# A nanobody against a Paenibacillus DUF1292 protein

## The starting interface

The target is a DUF1292 domain-containing protein from Paenibacillus, and the binder is a 117-residue nanobody. All structures and binding effects here come from computation; none has been measured in a laboratory.

Target: MKDYRLEDVQPIRVLRDAYGDELELEDGGRAAVFRIQAEFAVGGSRYAVLESERAKPDDEPAVFRIVPAGGGWELETIEDDEEWELVAELYDEMTVDFDGE

Starting nanobody: QVQLVESGGGLVQSGDSLRLSCTASGRTSGIAKMGWYRQAPGKRRELVADIYLGGSTNYADSVKGRFTISRDNTKDTVYLQMNSLKPEDTAVYYCNAELYVNGEEYWGKGTQVTVSS

The two are predicted to dock like this:
């Protein structure tokens, strides 16, 4: 996996434009509402960072790949740990000033 | 919180050039793009030009070939070089910054550009 920086990241709005600020997804076998925290493209792929309505402050972000599906968009689990860590690290960099440190 | 400060506006004649600058301060590490909008009396605010952190740019059709947006090495300051100015370019020009997270936007107070014939 290439080492990407924020300069390589394009903000996108594909989920927000299609579905609004919140998505209903399955969490633990039940539907839950997730808020879109970020959407971006990097390295030829699209990603979303979501926060569950049930998330605790110390929980890791819910990170997904966005893929086209039937005229709309779907979310895929990122099973490759290196890809997941890349996306999580980019999101951390996007929020560095928000941590209150 | 991001603060945006514009400078470079003024009164010029048709055909003249001006260069606007906008400097961001505060929590700037999350800025995905910066740009310029303008609003003339009685009109809606419209995009003039923007530049993404990675360097890609967009321009309104009415300014293509005359205006150039650029960024300094620190990426906290953006410039709008305005050449071949026309009276219809008269407006208040606002700096805008959009962050990656939550679609947050920040606006400057604006700088007046007046182009006389």
């Amino acid at each position: 996996m290439k080492d990407y920086r924020l300069e390589d990241v394009q903000p996108i709005r594909v989920l927000r434009d299609a579905y609004g600020d919140e998505l209903e997804l399955e969490d633990g076998g039940r539907a839950a509402v997730f808020r879109i925290q970020a959407e971006f493209a990097v390295g030829g792929s699209r990603y979303a960072v979501l926060e569950s309505e049930r998330a605790k402050p110390d929980d890791e972000p819910a990170v997904f790949r966005i893929v086209p599906a039937g005229g709309g968009w779907e979310l895929e689990t990122i099973e490759d740990d290196e890809e997941w860590e890349l996306v999580a690290e980019l999101y951390d960099e996007m929020t560095v000033d928000f941590d209150g440190e | 919180q991001v603060q945006l400060v514009e400078s470079g506006g003024g009164l010029v004649q048709s055909g003249d050039s001006l260069r606007l600058s906008c400097t961001a301060s505060g929590r700037t590490s999350g800025i995905a793009k910066m740009g310029w909008y303008r609003q003339a009396p009685g009109k809606r605010r419209e995009l003039v030009a923007d530049i993404y952190l990675g360097g890609s740019t967009n321009y309104a059709d009415s300014v293509k070939g005359r205006f150039t947006i650029s960024r300094d090495n620190t990426k906290d300051t953006v410039y709008l070089q305005m050449n071949s100015l026309k009276p219809e370019d008269t407006a208040v020009y606002y700096c805008n910054a959009e962050l990656y997270v939550n679609g947050e936007e920040y606006w400057g107070k604006g700088t007046q550009v007046t182009v006389s014939s």

Numbering runs sequentially along each chain, without an antibody scheme. In CDR1, Arg27 lies against the target's Asp97 and Phe98, and Ala32 against its Pro11. In CDR2, Tyr52 covers target Gln10 and Pro11, and Leu53 meets Leu6 and Glu7. In CDR3, Tyr100 and Val101 reach target Met94, while Asn102 pairs backbones with the Gln37 strand. Framework Lys75 forms a salt bridge with target Glu7.

Each design mutates the incumbent, the best nanobody so far, and is compared with it.

## Across the three binding loops

Problem: Leu53 rests against the target's Leu6 and Glu7. What does Leu53→Lys do?

Solution: It is predicted to weaken binding greatly, and no reliable binding arrangement emerges. Lysine could in principle pair with Glu7, but nonpolar cover for Leu6 probably matters more.

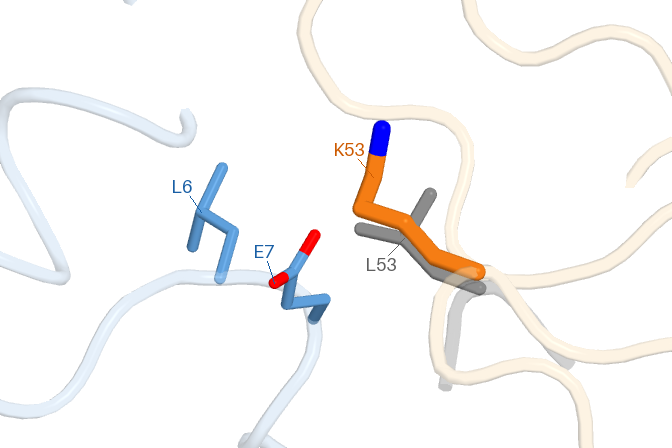
Leu53→Lys beside target Leu6 and Glu7, with the old side chain gray, the new one orange and target residues blue. Throughout, dashed lines are the polar contacts of just the one model drawn; the text counts only contacts that most of the models share.

Problem: Gly30 only grazes the target's Met94. How does Gly30→Ser fare?

Solution: The mutation is predicted to weaken binding. Serine hydrogen-bonds to the Met94 backbone, but the binder's Tyr100 loses its bond to the backbone of target Val9. The new bond may not repay that loss.

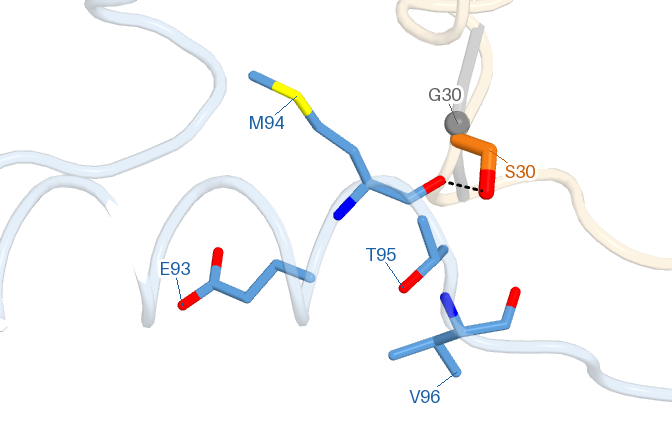
Gly30→Ser with target Glu93, Met94, Thr95 and Val96.

Problem: Leu99 has no lasting target contact. Tyr100 touches target Leu6, Val9, Pro11 and Met94, hydrogen-bonding to the Leu6 and Val9 backbones, and Asn102 pairs with Gln37. What follows from Leu99→Gly, Tyr100→Trp and Asn102→Phe?

Solution: Together they are predicted to strengthen binding greatly, making this the incumbent. Trp100 keeps tyrosine's nonpolar partners without its hydrogen bonds. Phe102 retains the backbone pairing and leans on Arg16 and Gln37, while Gly99 stays clear. The binder's Ser29 gains a bond to the target's Glu93 backbone, and Val101 leaves Met94. Fuller coverage of the nonpolar patch may help, but the credit cannot be divided here.

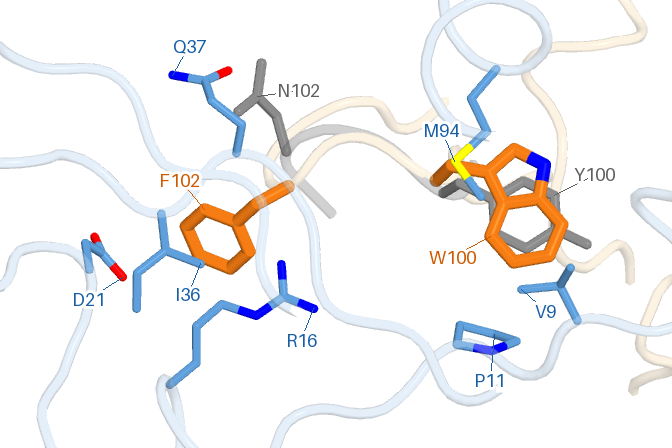
Tyr100→Trp and Asn102→Phe with target Val9, Pro11, Arg16, Gln37 and Met94.

Problem: Tyr52 covers target Gln10 and Pro11, Gly54 brushes Glu7, and Val101 lightly touches Gln37, Tyr91 and Thr95. What comes of Tyr52→Leu, Gly54→Leu and Val101→Leu?

Solution: The trio is predicted to weaken binding sharply and leaves the nanobody's placement uncertain. Losing the ring over Pro11 or crowding either other site could be responsible.

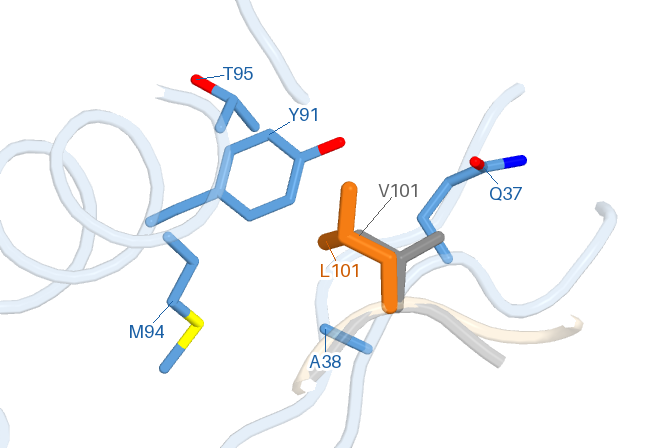
Val101→Leu with target Gln37, Tyr91, Met94 and Thr95.

## CDR1 and its surroundings

Problem: Gly26 skims target Phe98, Gly30 skims Met94, and Leu53 meets Leu6 and Glu7. How do Gly26→Pro, Gly30→Arg and Leu53→Phe compare?

Solution: Predicted binding is about the same, so the incumbent stays. Pro26 reaches target Asp99, Arg30 bonds to the Thr95 backbone and forms a salt bridge with Asp97, and Phe53 keeps leucine's partners. The binder's Arg27 and Thr28 gain hydrogen bonds, but Arg27 loses its packing against Asp97 and Ala32 leaves Pro11. Gains and losses may cancel.

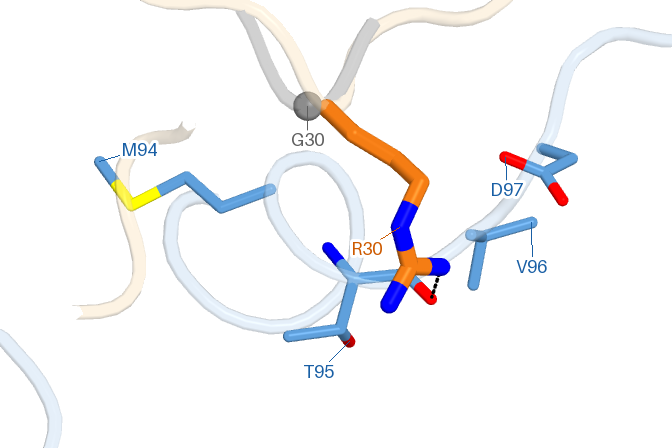
Gly30→Arg with target Met94, Thr95, Val96 and Asp97.

Problem: Gly30 still makes only slight contact with target Met94. What about Gly30→Leu?

Solution: This design is predicted to weaken binding. Leucine settles against Thr95 but cannot hydrogen-bond through its side chain, which may suit the nearby polar backbone poorly.

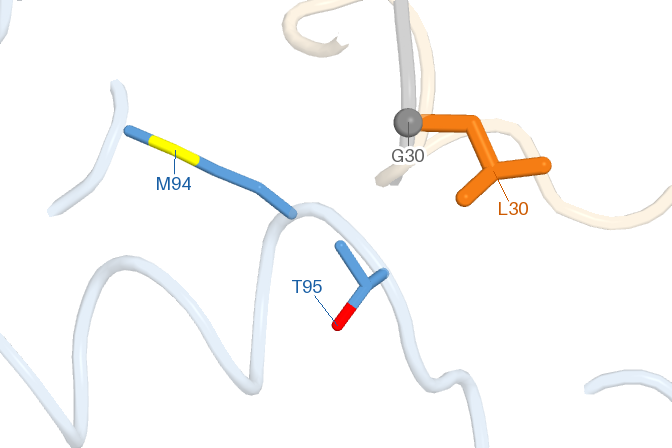
Gly30→Leu with target Met94 and Thr95.

Problem: At the same glycine beside target Met94, what does Gly30→His do?

Solution: Histidine is predicted to strengthen binding and is carried forward. It lies against Met94 and Thr95 and hydrogen-bonds to the Val96 backbone, while the binder's Ser29 draws close to Glu93. The likely advantage is packing combined with a hydrogen bond. Serine and leucine each offer only one of these, whereas arginine, in a neutral combination, offers both.

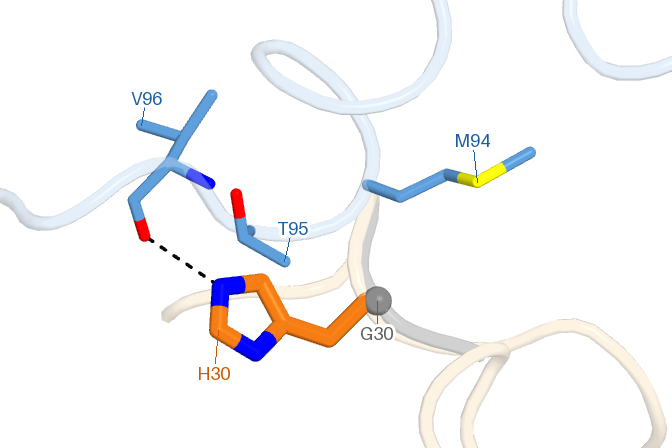
Gly30→His with target Met94, Thr95 and Val96.

Problem: Arg27 contacts target Asp97 and Phe98, and Leu53 contacts Leu6 and Glu7. Phe102 now spans Arg13, Arg16 and Ile36 through Glu39. What happens with Arg27→Ile, Leu53→Pro and Phe102→Ser?

Solution: The set is predicted to weaken binding substantially. Ile27 keeps the same partners, Pro53 moves to Pro11, and Ser102 hydrogen-bonds to Arg16 and the Ile36 and Gln37 backbones. The binder's Trp100 also reaches target Gln10 and Phe40. Losing position 53's hold on Leu6 is a plausible cost, though no mutation is isolated.

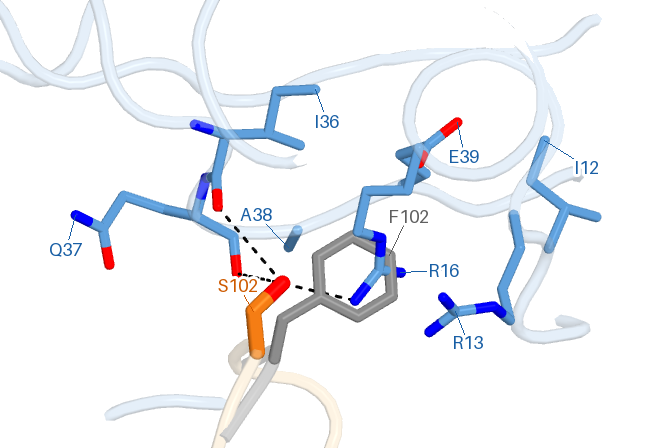
Phe102→Ser with target Arg13, Arg16, Ile36 and Gln37.

Problem: Ser29 touches target Glu93 and hydrogen-bonds to its backbone. What is the effect of Ser29→Asn?

Solution: Binding is predicted to hold steady, and serine stays. Asparagine bonds to the Glu93 and Val96 backbones. The binder's His30 gains bonds to Thr95 and Asp97 but slips off Met94, apparently an even trade.

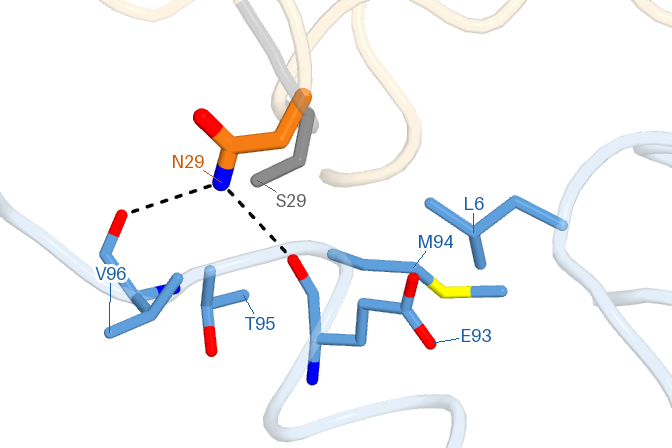
Ser29→Asn with target Glu93, Met94, Thr95 and Val96.

## Around the target's Pro11

Problem: Ala32 and Tyr52 both touch target Pro11, and Val101 now meets Tyr91. How do Ala32→Gly, Tyr52→Asn and Val101→Tyr fare?

Solution: They are predicted to weaken binding severely, with no dependable model of the complex. Stripping nonpolar surface from around Pro11 could explain this, as could the bulk added at 101.

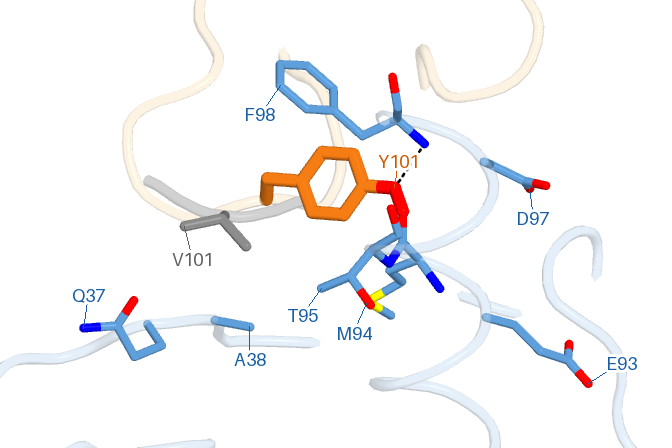
Val101→Tyr with target Gln37, Ala38, Met94 and Thr95.

Problem: Tyr52 rests on target Pro11. What does Tyr52→Phe do alone?

Solution: No appreciable change in binding is predicted, and tyrosine stays. Phenylalanine keeps the Pro11 contact, suggesting that the hydroxyl adds little to what the ring provides.

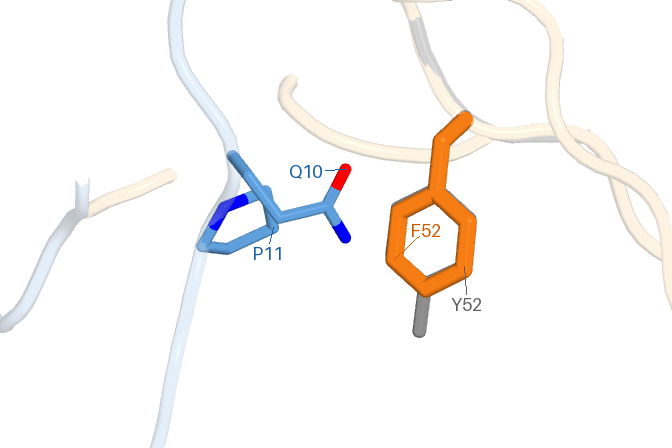
Tyr52→Phe with target Gln10 and Pro11.

Problem: Trp100 sits among target Leu6, Val9, Pro11 and Met94. What follows from Trp100→Met?

Solution: The swap is predicted to weaken binding drastically, leaving no well-defined placement. Methionine is nonpolar too, but a slim, flexible chain probably cannot span this patch as tryptophan or the original tyrosine does.

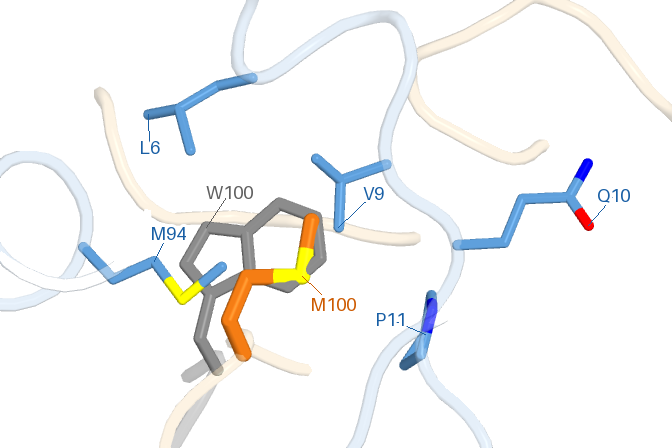
Trp100→Met with target Leu6, Val9, Pro11 and Met94.

Problem: Tyr52 touches target Pro11, Ser56 grazes Gln10, and Phe102 lies between the arginines and the Gln37 strand. What comes of Tyr52→Trp, Ser56→Glu and Phe102→Trp?

Solution: This combination is predicted to weaken binding markedly. Trp52 keeps Pro11, and Glu56 hydrogen-bonds to Gln10. Trp102 retains Arg13, Arg16 and the backbone pairing but no longer nestles along the strand. The larger ring may fit poorly, although the other mutations could contribute.

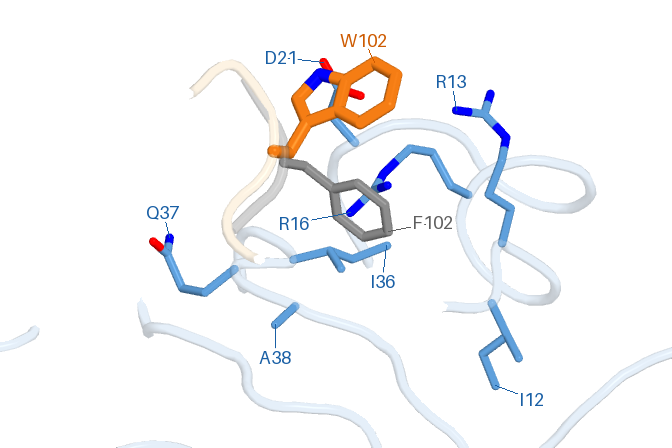
Phe102→Trp with target Arg13, Arg16, Ile36 and Gln37.

## CDR3 and the opposite edge at CDR1

Problem: Gly103 makes no persistent contact with the target. What does Gly103→Leu do?

Solution: Leucine is predicted to weaken binding greatly, and the complex cannot be modelled with confidence. Contacts do not explain this; the loop may need glycine's flexibility or small size.

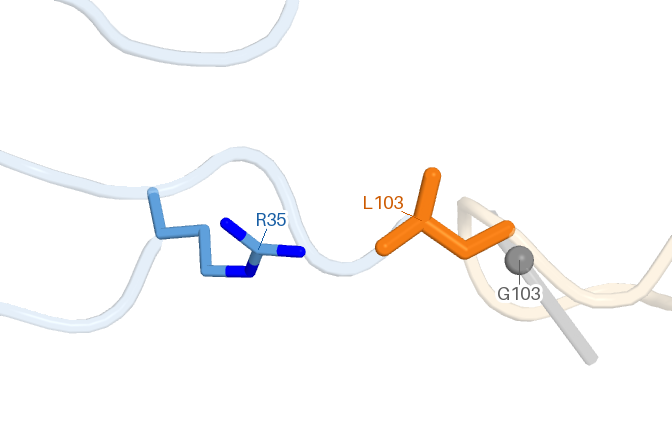
Gly103→Leu with target Arg35.

Problem: At that same uncontacted glycine, how does Gly103→Tyr fare?

Solution: It too is predicted to weaken binding greatly. Tyrosine touches target Arg13, Arg16, Asp21 and Ile36 and hydrogen-bonds to Glu39, but the nanobody shifts. Its Ser56 and Glu98 gain polar contacts, while Ser29 loses target Glu93 and His30 loses Met94. Bulk here seems to disturb the wider fit.

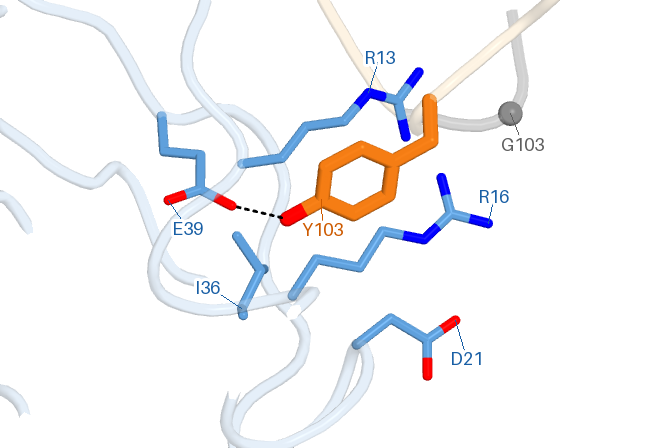
Gly103→Tyr with target Arg13, Arg16, Asp21, Ile36 and Glu39.

Problem: Arg27 lies against target Asp97 and Phe98. What is the effect of Arg27→Lys?

Solution: Predicted binding is essentially unchanged, and arginine stays. Lysine keeps both contacts and adds a salt bridge with Asp97, which may be worth little if water competes for the charges.

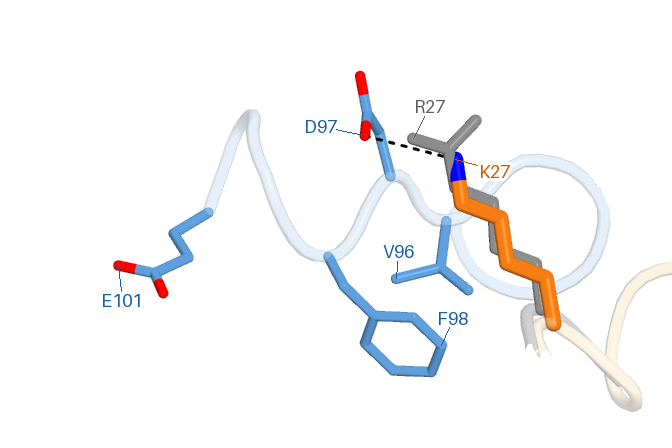
Arg27→Lys with target Val96, Asp97, Phe98 and Glu101.

Problem: Ser29 bonds to target Glu93, Leu53 meets Leu6 and Glu7, and Trp100 covers the patch around Pro11. What happens with Ser29→Phe, Leu53→Ser and Trp100→Phe?

Solution: Jointly they are predicted to weaken binding steeply, and no trustworthy arrangement appears. The mutations remove a hydrogen-bonding hydroxyl and shrink both side chains against Leu6, so any of them could be responsible.

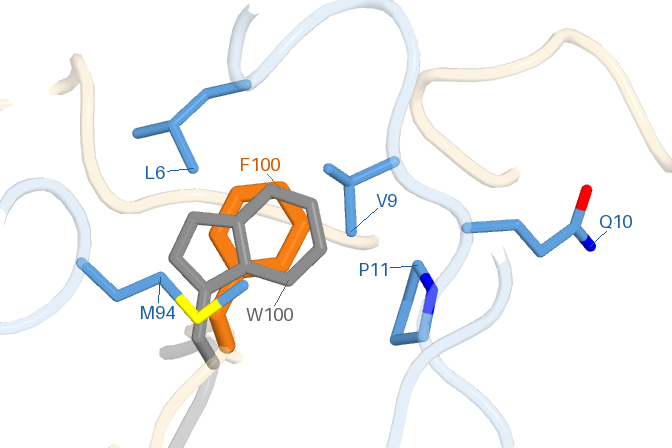
Trp100→Phe with target Leu6, Val9, Pro11 and Met94.

Problem: Phe102 touches target Arg13, Arg16 and Ile36 through Glu39. What does the reversion Phe102→Asn do?

Solution: It is predicted to leave binding about level, so phenylalanine stays. Asparagine keeps the Gln37 backbone pairing and hydrogen-bonds to Arg16, Asp21 and the Ile36 backbone. Polar bonds apparently substitute for ring packing, hinting that the earlier CDR3 gain owes more to Trp100, Gly99 or both.

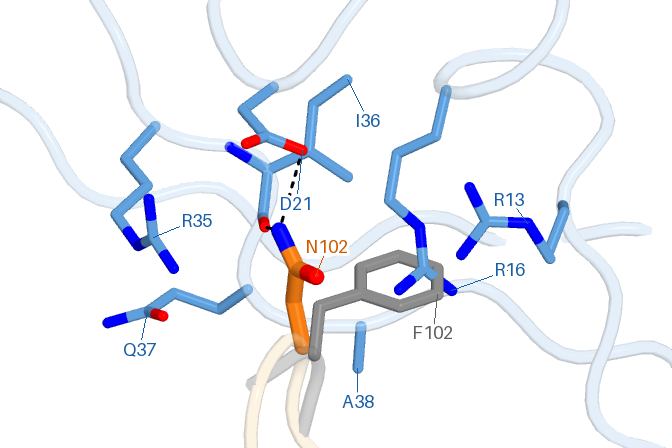
Phe102→Asn with target Arg16, Asp21, Ile36 and Gln37.

Problem: With Phe102 in that same site between the target's arginines and strand, what follows from Phe102→Arg?

Solution: Arginine is predicted to weaken binding by a wide margin. The backbone pairing survives, but the side chain lands beside target Arg35, and the binder's Ser29 loses Glu93. Repulsion between positive charges is the likely cause.

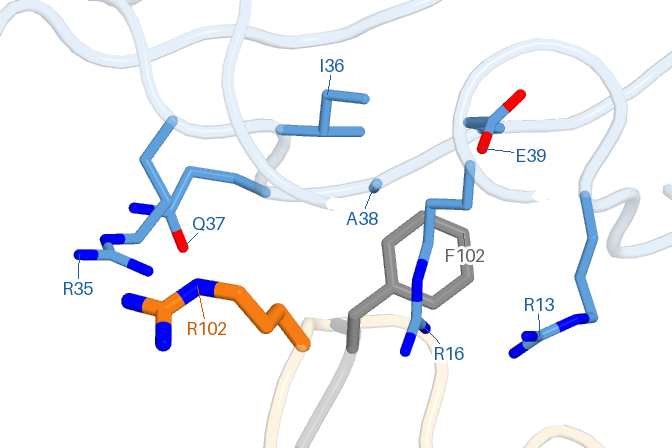
Phe102→Arg with target Arg13, Arg16, Arg35 and Gln37.

## What the target wants

The best design carries Gly30→His, Leu99→Gly, Tyr100→Trp and Asn102→Phe. It is predicted to bind far more strongly than the start, with a confidently modelled interface.

Final nanobody: QVQLVESGGGLVQSGDSLRLSCTASGRTSHIAKMGWYRQAPGKRRELVADIYLGGSTNYADSVKGRFTISRDNTKDTVYLQMNSLKPEDTAVYYCNAEGWVFGEEYWGKGTQVTVSS

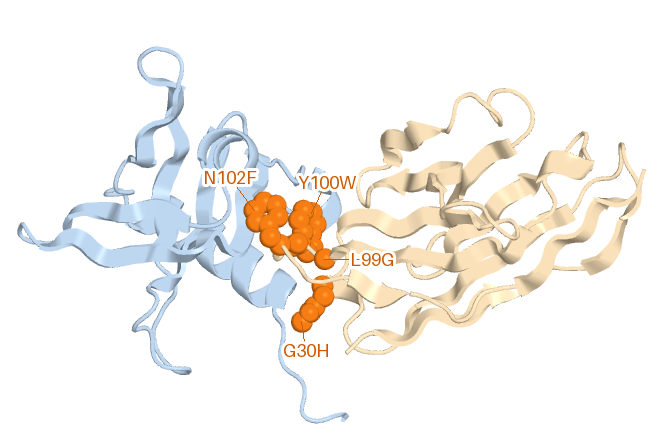
The whole final complex, with the target pale blue, the binder pale orange and side chains that differ from the start as orange spheres.

The predictions favor a large aromatic side chain at binder position 100, spanning target Leu6, Val9, Pro11 and Met94. Around it, they favor leucine at 53 against Leu6 and tyrosine or phenylalanine at 52 over Pro11. Ala32 and Val101 are retained, though neither is tested alone.

Along the target's Glu93 to Phe98 stretch, they favor histidine at 30 for combined packing and backbone hydrogen bonding, serine or asparagine at 29, and arginine or lysine at 27. Position 102 pairs backbones with target Gln37 and accepts either phenylalanine or asparagine, while 103 does best as glycine.

The predictions argue against positive charge at 53 or 102, methionine at 100, serine or leucine at 30, and bulk at 103. An added hydrogen bond or salt bridge is no guarantee of better predicted binding, especially when contacts elsewhere are lost.